# Mutating a minibinder against a putative pre-16S rRNA nuclease

The starting design is a 63-residue helical minibinder that lays its second and third helices across strands and neighbouring helices of its target, a putative pre-16S rRNA nuclease from Acidobacteriota.

Target sequence: MTDMDSQPLSRTLAIDIGDAFVGLAMTDRLGVTIEPLFTLRRTRLKDDVKNIARLVRKHEITEIVAGLPLNMDGTEGKRALVSREFAEAVAQATGIAVVCFDERLTTREAHERLNQAGYGTQNRKEVLDQVAAVVLLESYLAEKAYRAARETPPVV

Starting design: QLSDAEELRYLIRLAKEEASRGEPDPKVLNGFMKLIYTSKDPEIKEEAAKAFDEYLDAYLDSQ

Predicted structure:
């Protein structure tokens, strides 16, 4: 084992949990760029979680964010419960805490990005889950950076 | 423009070649997923799903 693991760079995985699919995106090892990975087909919870845990090991993921699909009034419905169950199972399988992040506007933002990129409604089904995972990750990292800046404001 | 059957055959060949090199490309997974969702031929969709699962294992087991 080399000493490279003593100085790991942060790598964050975003999981957009849907009924039939899981959209995936992650940062590079420097935490600078965000790229879509691919979409997993949902099967059984246990098998889905096992595949996520294998992905976490493969890419040396250090942080995981999962979308929390709240109702527009901010309450948790059935979809939010399913997402929390999935996130909990991932945390247990990986030993990495999973942050559940409010995604009420993520799907709308993903659609807006696809509109701006010239995708028609019919063409976007294939990529929407991956774009939603990217938007989720960007939003999470922006919120995290915003919070860090307020906790240690510059003296000048 | 390739038919669905031709595209599936191409993706399966590409998946085998990349897996044998030890660094499978996740873009092949996206190709299978596209066939699963867009093909009107149920046999192609089923074959693509099986190929997706096999290639996913190869991808996740690579370093």
């Amino acid at each position: 084992m080399t000493d490279m693991d003593s100085q790991p760079l942060s790598r964050t995985l975003a999981i957009d949990i849907g009924d039939a699919f899981v959209g995936l995106a992650m940062t590079d090892r420097l935490g600078v760029t965000i790229e879509p990975l691919f979409t997993l087909r949902r099967t059984r919870l246990k098998d889905d979680v096992k595949n996520i845990a294998r992905l976490v090991r493969k890419h040396e993921i250090t942080e995981i964010v999962a979308g929390l699909p709240l109702n527009m009034d901010g309450t948790e419905g059935k979809r939010a419960l399913v997402s929390r169950e999935f996130a909990e199972a991932v945390a247990q399988a990986t030993g990495i805490a999973v942050v559940c992040f409010d995604e009420r506007l993520t799907t709308r933002e993903a659609h807006e990005r696809l509109n701006q990129a010239g995708y028609g409604t019919q063409n976007r089904k294939e990529v929407l889950d991956q774009v939603a995972a990217v938007v989720l990750l960007e939003s999470y990292l922006a919120e995290k950076a915003y919070r860090a800046a307020r906790e240690t404001p510059p003296v000048v | 423009q390739l038919s669905d059957a031709e595209e599936l055959r191409y993706l399966i060949r590409l998946a085998k070649e990349e897996a044998s090199r030890g660094e499978p490309d996740p873009k092949v997974l996206n190709g299978f997923m596209k066939l699963i969702y867009t093909s009107k031929d149920p046999e192609i969709k089923e074959e693509a799903a099986k190929a997706f699962d096999e290639y996913l294992d190869a991808y996740l087991d690579s370093q």

The binder's second helix touches target Phe21, Phe38 and Glu126. Its third also covers target Phe38, then runs past target Leu40 and Leu55, bordered by the positive charges of target Arg41, Arg54 and Lys58.

Every structure here, and every gain, loss or tie, is computed rather than measured. Each round mutates the binder, starting from the running best and compared with it.

## Round 1: Tyr37Leu + Tyr59Arg

Tyr37 rests on target Phe21, while Tyr59 packs against target Phe38, Leu55 and Lys58 and hydrogen-bonds to target His59. With both replaced, predicted affinity decreases sharply, and the model cannot place the binder reliably. Lost aromatic packing or a positive charge near target Lys58 could be responsible.

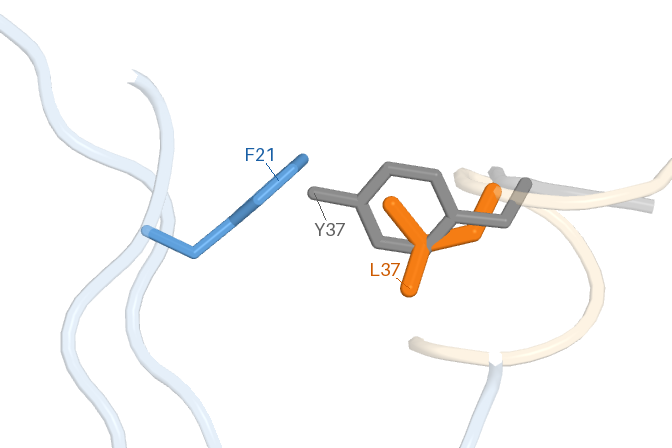
Tyr37Leu near target Phe21, overlaid on the earlier pose, with the old side chain gray, the new one orange and target residues blue. Here and below, any dashes link polar atoms that lie close in one sampled model; the text counts only contacts that most of the models share.

## Round 2: Tyr37Trp

Here only the tyrosine on target Phe21 changes. Predicted affinity holds about level, so Tyr37 stays. Tryptophan keeps that contact and reaches target Lys125, but the extra ring surface apparently adds little.

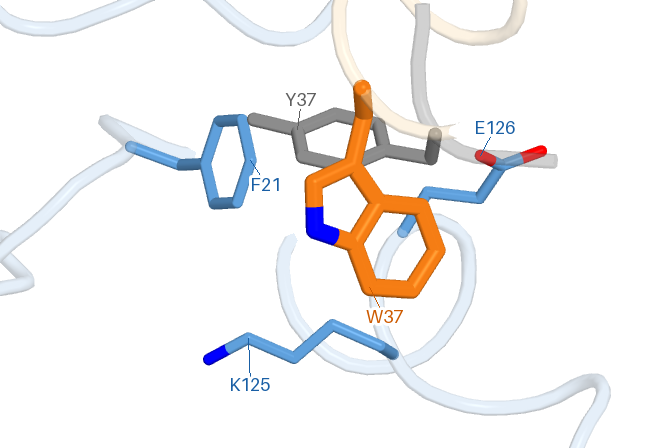
Tyr37Trp with target Phe21, Lys125 and Glu126.

## Round 3: Ser62Ala

Ser62, just beyond the third helix, hydrogen-bonds to target Lys58 through its side chain and backbone. The alanine variant is expected to be a much weaker binder, with no dependable pose. The missing hydroxyl may help secure this end of the interface.

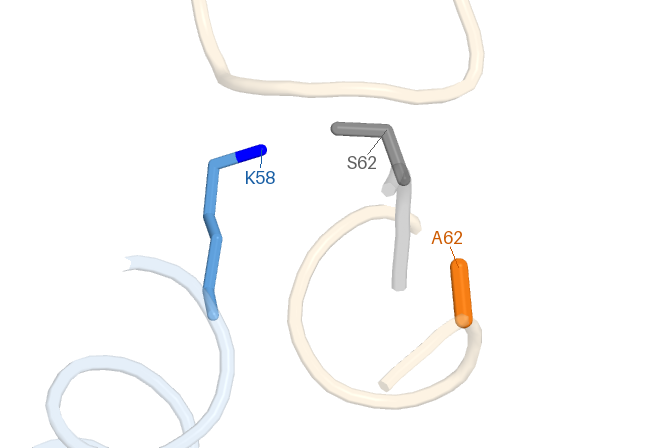
Ser62Ala beside target Lys58, overlaid on the earlier pose.

## Round 4: Ala49Ile

Ala49, in the third helix, only grazes target Arg41. The modelled interface improves, and Ile49 joins the running best. Isoleucine packs against the arginine, probably using the nonpolar stretch of that long side chain. Binder Tyr37 also gains contact with target Lys125.

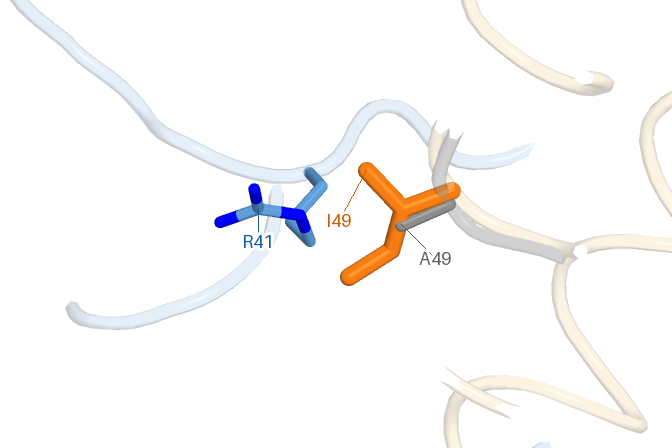
Ala49Ile beside target Arg41.

## Round 5: Tyr37Lys

Tyr37 now lies against target Phe21 and Lys125. Lysine is expected to enhance affinity and is carried forward. It still packs on target Phe21 and adds a salt bridge to target Asp129. A hydrocarbon stem with a charged tip seems to serve both neighbours, as neither aromatic residue could.

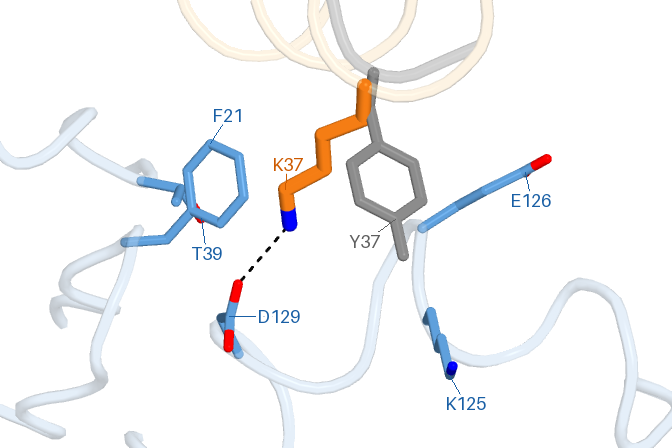
Tyr37Lys with target Phe21, Thr39, Lys125, Glu126 and Asp129.

## Round 6: Met33His

Met33 reaches from the second helix to target Phe21, Thr39, Leu40 and Arg41. Predicted affinity decreases, so methionine stays. Histidine retains only target Phe21 and Thr39, suggesting that a flat, polar ring fills this space less well than an aliphatic chain.

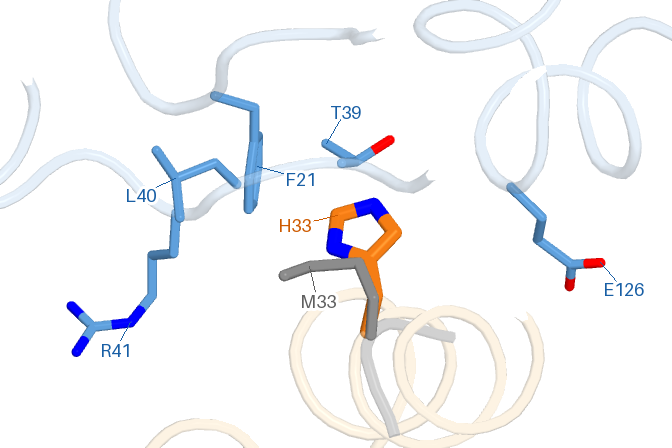
Met33His with target Phe21, Thr39, Leu40, Arg41 and Glu126.

## Round 7: Lys34Met

In the running best, Lys34 just brushes target Glu126. The modelled interface is essentially unchanged, and the mutation is dropped. Methionine packs on the glutamate, perhaps offsetting the loss of a favourable charge.

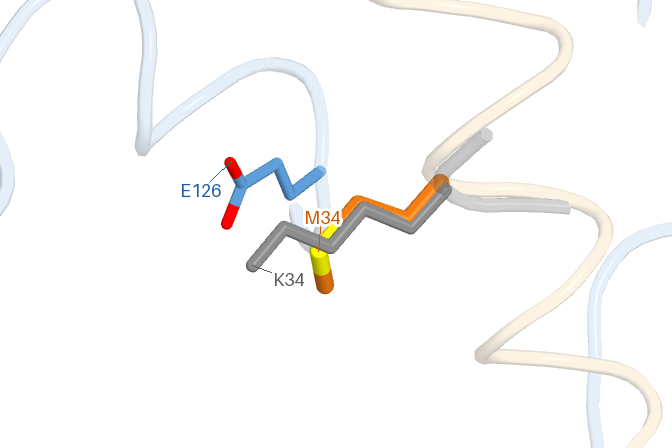
Lys34Met beside target Glu126.

## Round 8: Lys37Tyr + Leu56Phe

Lys37 links target Phe21 and Asp129, and Leu56 sits on target Phe38 and Leu40. This pair is expected to reduce affinity greatly. Tyrosine gives up the salt bridge, a likely cost given round 5. Phe56 extends to target Asn51 while binder Leu60 loses that contact, so crowding may contribute.

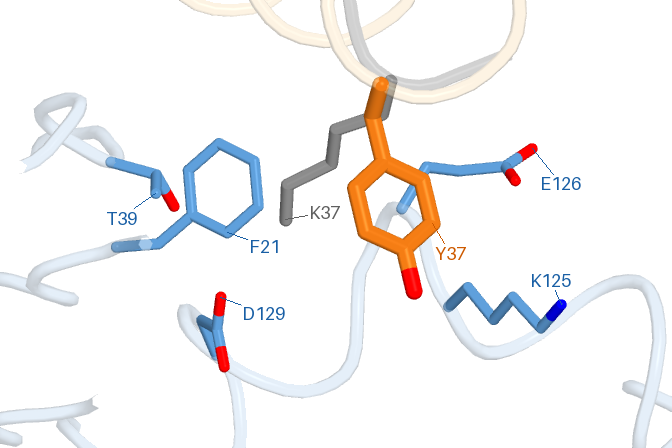
Lys37Tyr with target Phe21, Thr39, Lys125, Glu126 and Asp129.

## Round 9: Leu29Ala

Leu29 is among the second-helix residues covering target Phe38. The modelled interface deteriorates, and leucine is retained. Alanine still touches the ring, but presumably covers less of it. Binder Asn30 also loses its hydrogen bond to the backbone of target Leu37.

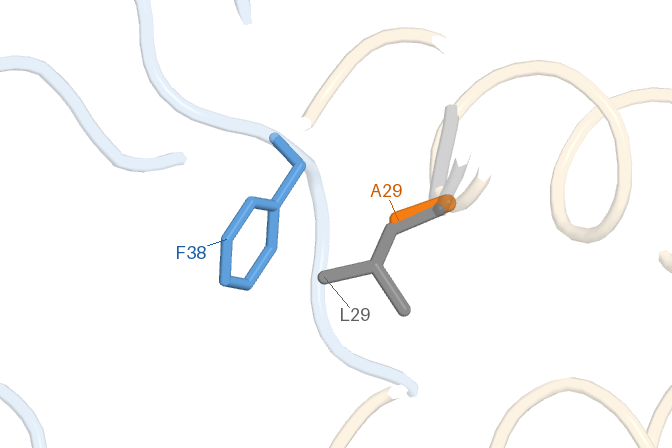
Leu29Ala beside target Phe38.

## Round 10: Leu29Val + Leu60Phe

Leu29 contacts target Phe38, and Leu60 nestles against Asn51, Arg54 and Leu55 on a target helix. Predicted affinity decreases steeply, and the pose becomes uncertain. Both replacements are hydrophobic, so shape may be the problem, though neither can be singled out.

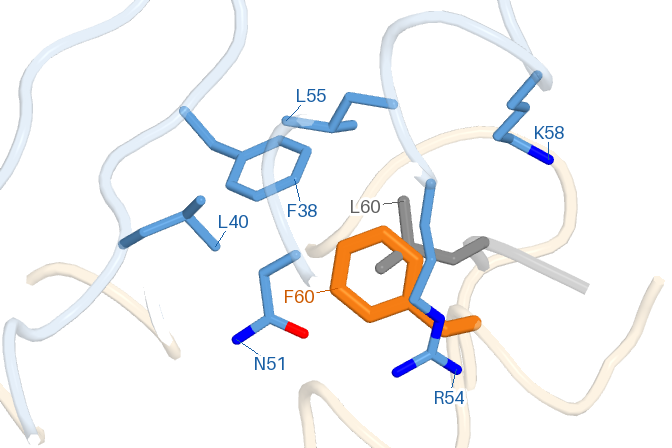
Leu60Phe with target Phe38, Leu40, Asn51, Arg54, Leu55 and Lys58.

## Round 11: Asn30Leu + Thr38Val

Asn30 packs on target Phe38 and hydrogen-bonds to target Gln130 and the backbone of target Leu37. Binder Thr38 touches target Glu126. A far weaker binder is expected, and no trustworthy pose emerges. Both mutations remove polar groups, possibly leaving the target's polar atoms without partners.

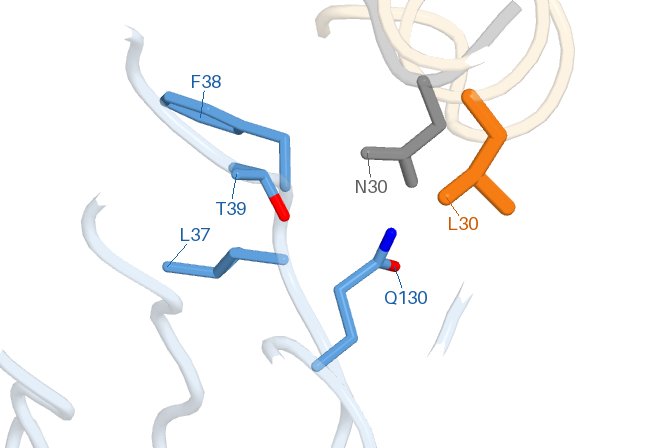
Asn30Leu with target Leu37, Phe38, Thr39 and Gln130, overlaid on the earlier pose.

## Round 12: Met33Ile + Phe52Tyr

Met33 spans target Phe21, Thr39, Leu40 and Arg41, while Phe52 touches target Leu40. Predicted affinity increases, and both mutations enter the running best.

Ile33 keeps all of methionine's partners except target Leu40. Tyr52 packs on target Arg41 and hydrogen-bonds to the backbone of target Thr39 and Arg41. A hydroxyl suits a strand's available backbone groups, although the gain belongs to the pair. Elsewhere, binder Tyr59 picks up target Leu55, binder Leu56 leaves target Leu40, and binder Asn30 loses its bond to target Leu37.

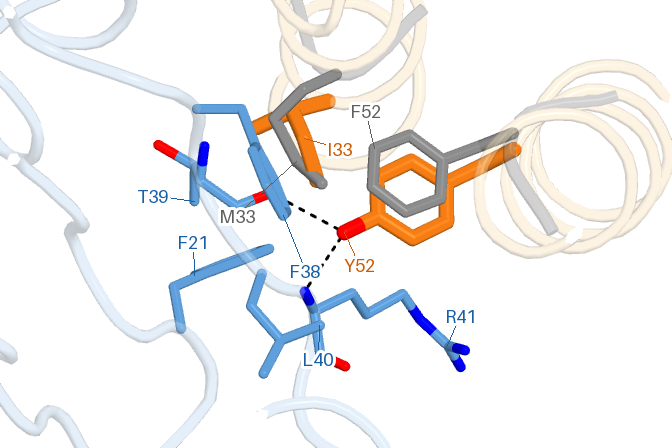
Met33Ile + Phe52Tyr with target Phe21, Phe38, Thr39, Leu40 and Arg41.

## Round 13: Leu29Met + Leu56Asn

Both leucines lie on target Phe38. The modelled interface deteriorates badly. Met29 maintains the contact, but Asn56 only skims the target, and binder Tyr59 loses target Leu55. A polar amide on this hydrophobic patch is a plausible cause, though it is not tested alone.

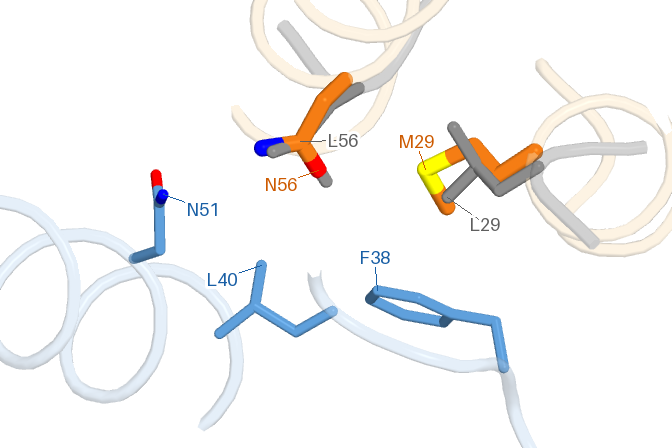
Leu29Met + Leu56Asn with target Phe38, Leu40 and Asn51.

## Round 14: Leu60Lys

Leu60 packs against target Asn51, Arg54 and Leu55. Lysine is expected to reduce affinity substantially. It forms a salt bridge with target Asp47, but the pose shifts: binder Leu56 and Tyr59 leave target Phe38, and binder Asp57 loses its salt bridge to target Arg54. The new contacts apparently cannot replace the old fit.

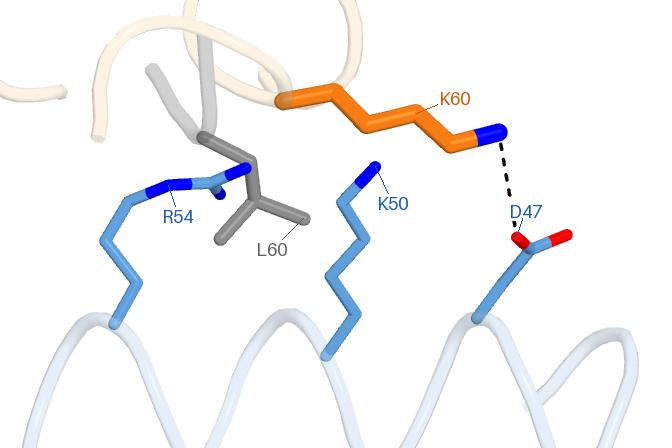
Leu60Lys with target Asp47, Lys50 and Arg54, the old binder overlaid on the new pose.

## Round 15: Pro26Phe + Ser62Arg

Pro26 touches target Phe38, and Ser62 bonds to target Lys58. This variant is expected to be a weaker binder. Phe26 adds contact with target Leu37, while Arg62 keeps only the backbone bond to the lysine. Losing the serine hydroxyl may matter, as in round 3, but the proline change could also contribute.

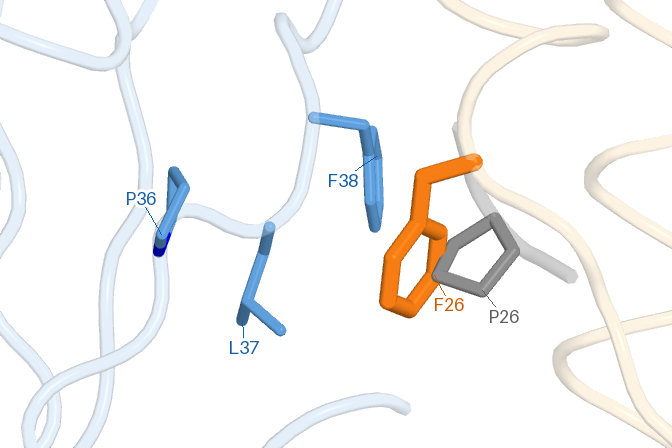
Pro26Phe with target Pro36, Leu37 and Phe38.

## Round 16: Leu60Asp

The leucine against target Asn51, Arg54 and Leu55 now becomes acidic. Predicted affinity decreases by a wide margin. Asp60 forms salt bridges with target Lys50 and Arg54, yet binder Pro26, Leu56 and Tyr59 all come off target Phe38. Either charge at position 60 seems to pull the binder from its hydrophobic seat.

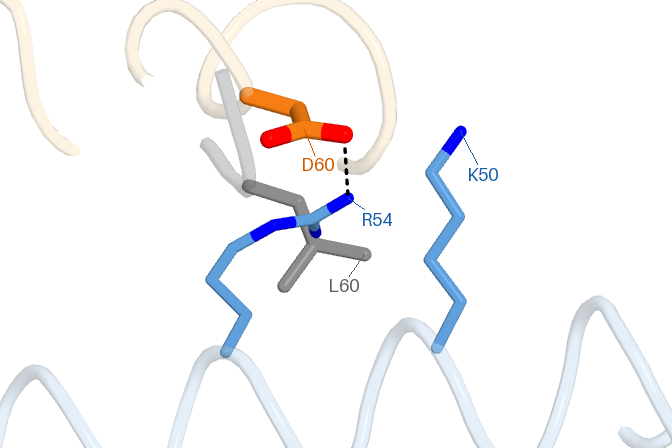
Leu60Asp with target Lys50 and Arg54, the old binder overlaid on the new pose.

## Round 17: Pro26Ala + Leu60Tyr

Pro26 meets target Phe38, and Leu60 lies along the target helix bearing Leu55. The modelled interface deteriorates severely. Ala26 keeps its contact, and Tyr60 retains leucine's partners while bonding to the backbone of target Asn51. Binder Tyr59 loses target Leu55, but the contacts hardly explain so large a drop.

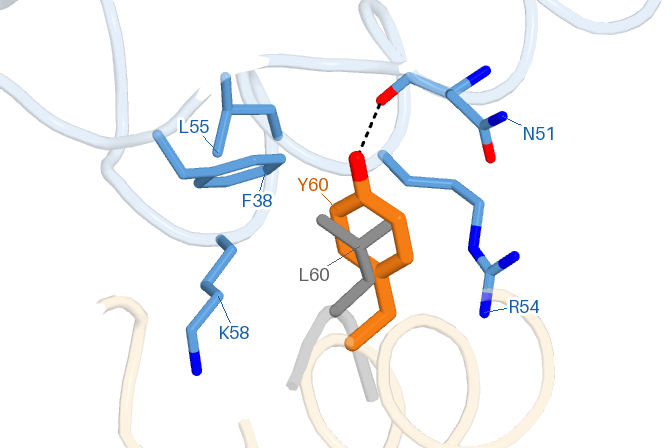
Leu60Tyr with target Phe38, Asn51, Arg54, Leu55 and Lys58.

## Round 18: Lys27Gln

Lys27, in the second helix, makes only glancing contact with target Leu37. Predicted affinity stays much the same, so lysine remains. Glutamine hydrogen-bonds to that residue's backbone, but a bond at the interface edge may gain little over bonding to water.

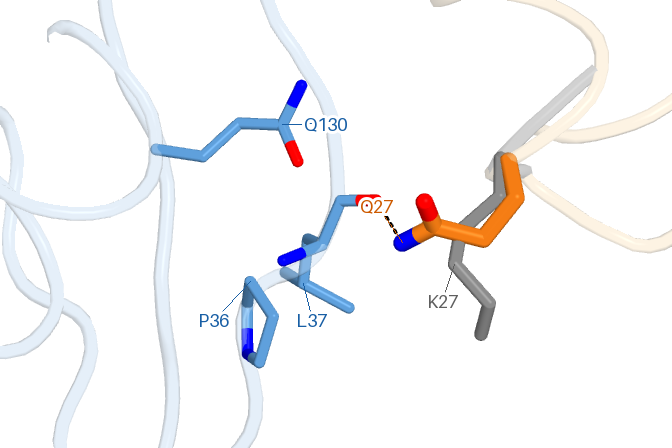
Lys27Gln with target Pro36, Leu37 and Gln130.

## The resulting design

The overall best comes from round 12 and carries Met33Ile + Tyr37Lys + Ala49Ile + Phe52Tyr. It has a confidently modelled interface and is expected to be a much stronger binder than the starting design.

Final design: QLSDAEELRYLIRLAKEEASRGEPDPKVLNGFIKLIKTSKDPEIKEEAIKAYDEYLDAYLDSQ

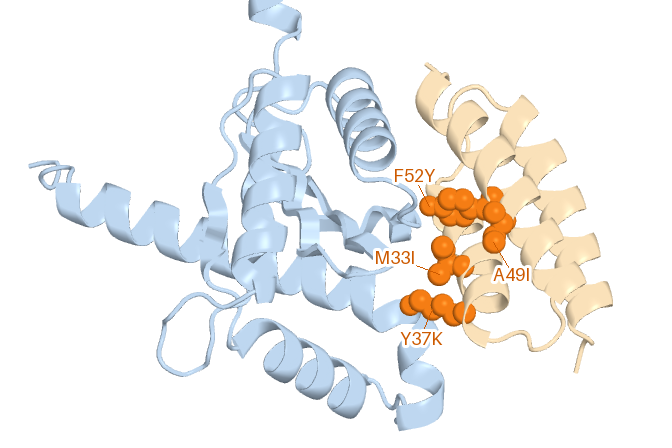
The whole final complex, with the target pale blue, the binder pale orange and side chains that differ from the start as orange spheres.

## What this target wants

The predictions favor close packing over target Phe38 and Leu55, supplied by binder Pro26, Leu29, Leu56, Tyr59 and Leu60. Around target Arg41, they favor isoleucine at binder position 49 and the pairing of Ile33 with Tyr52, whose hydroxyl reaches the strand backbone.

Polar groups do well in the models when they complement that packing. Binder Lys37 lies on target Phe21 while pairing with target Asp129. Binder Asn30 bonds to target Gln130, binder Asp57 and Asp61 pair with target Arg54, and binder Ser62 holds target Lys58.

The predictions disfavor charge at binder position 60, alanine at 29, histidine at 33 and loss of the serine at 62. Aromatics at 56 or 60 and asparagine at 56 also look unpromising, though they appear only in paired mutations. Added contacts at 27 and 34 bring no predicted gain, and even a new salt bridge is a poor trade when the binder lifts off target Phe38.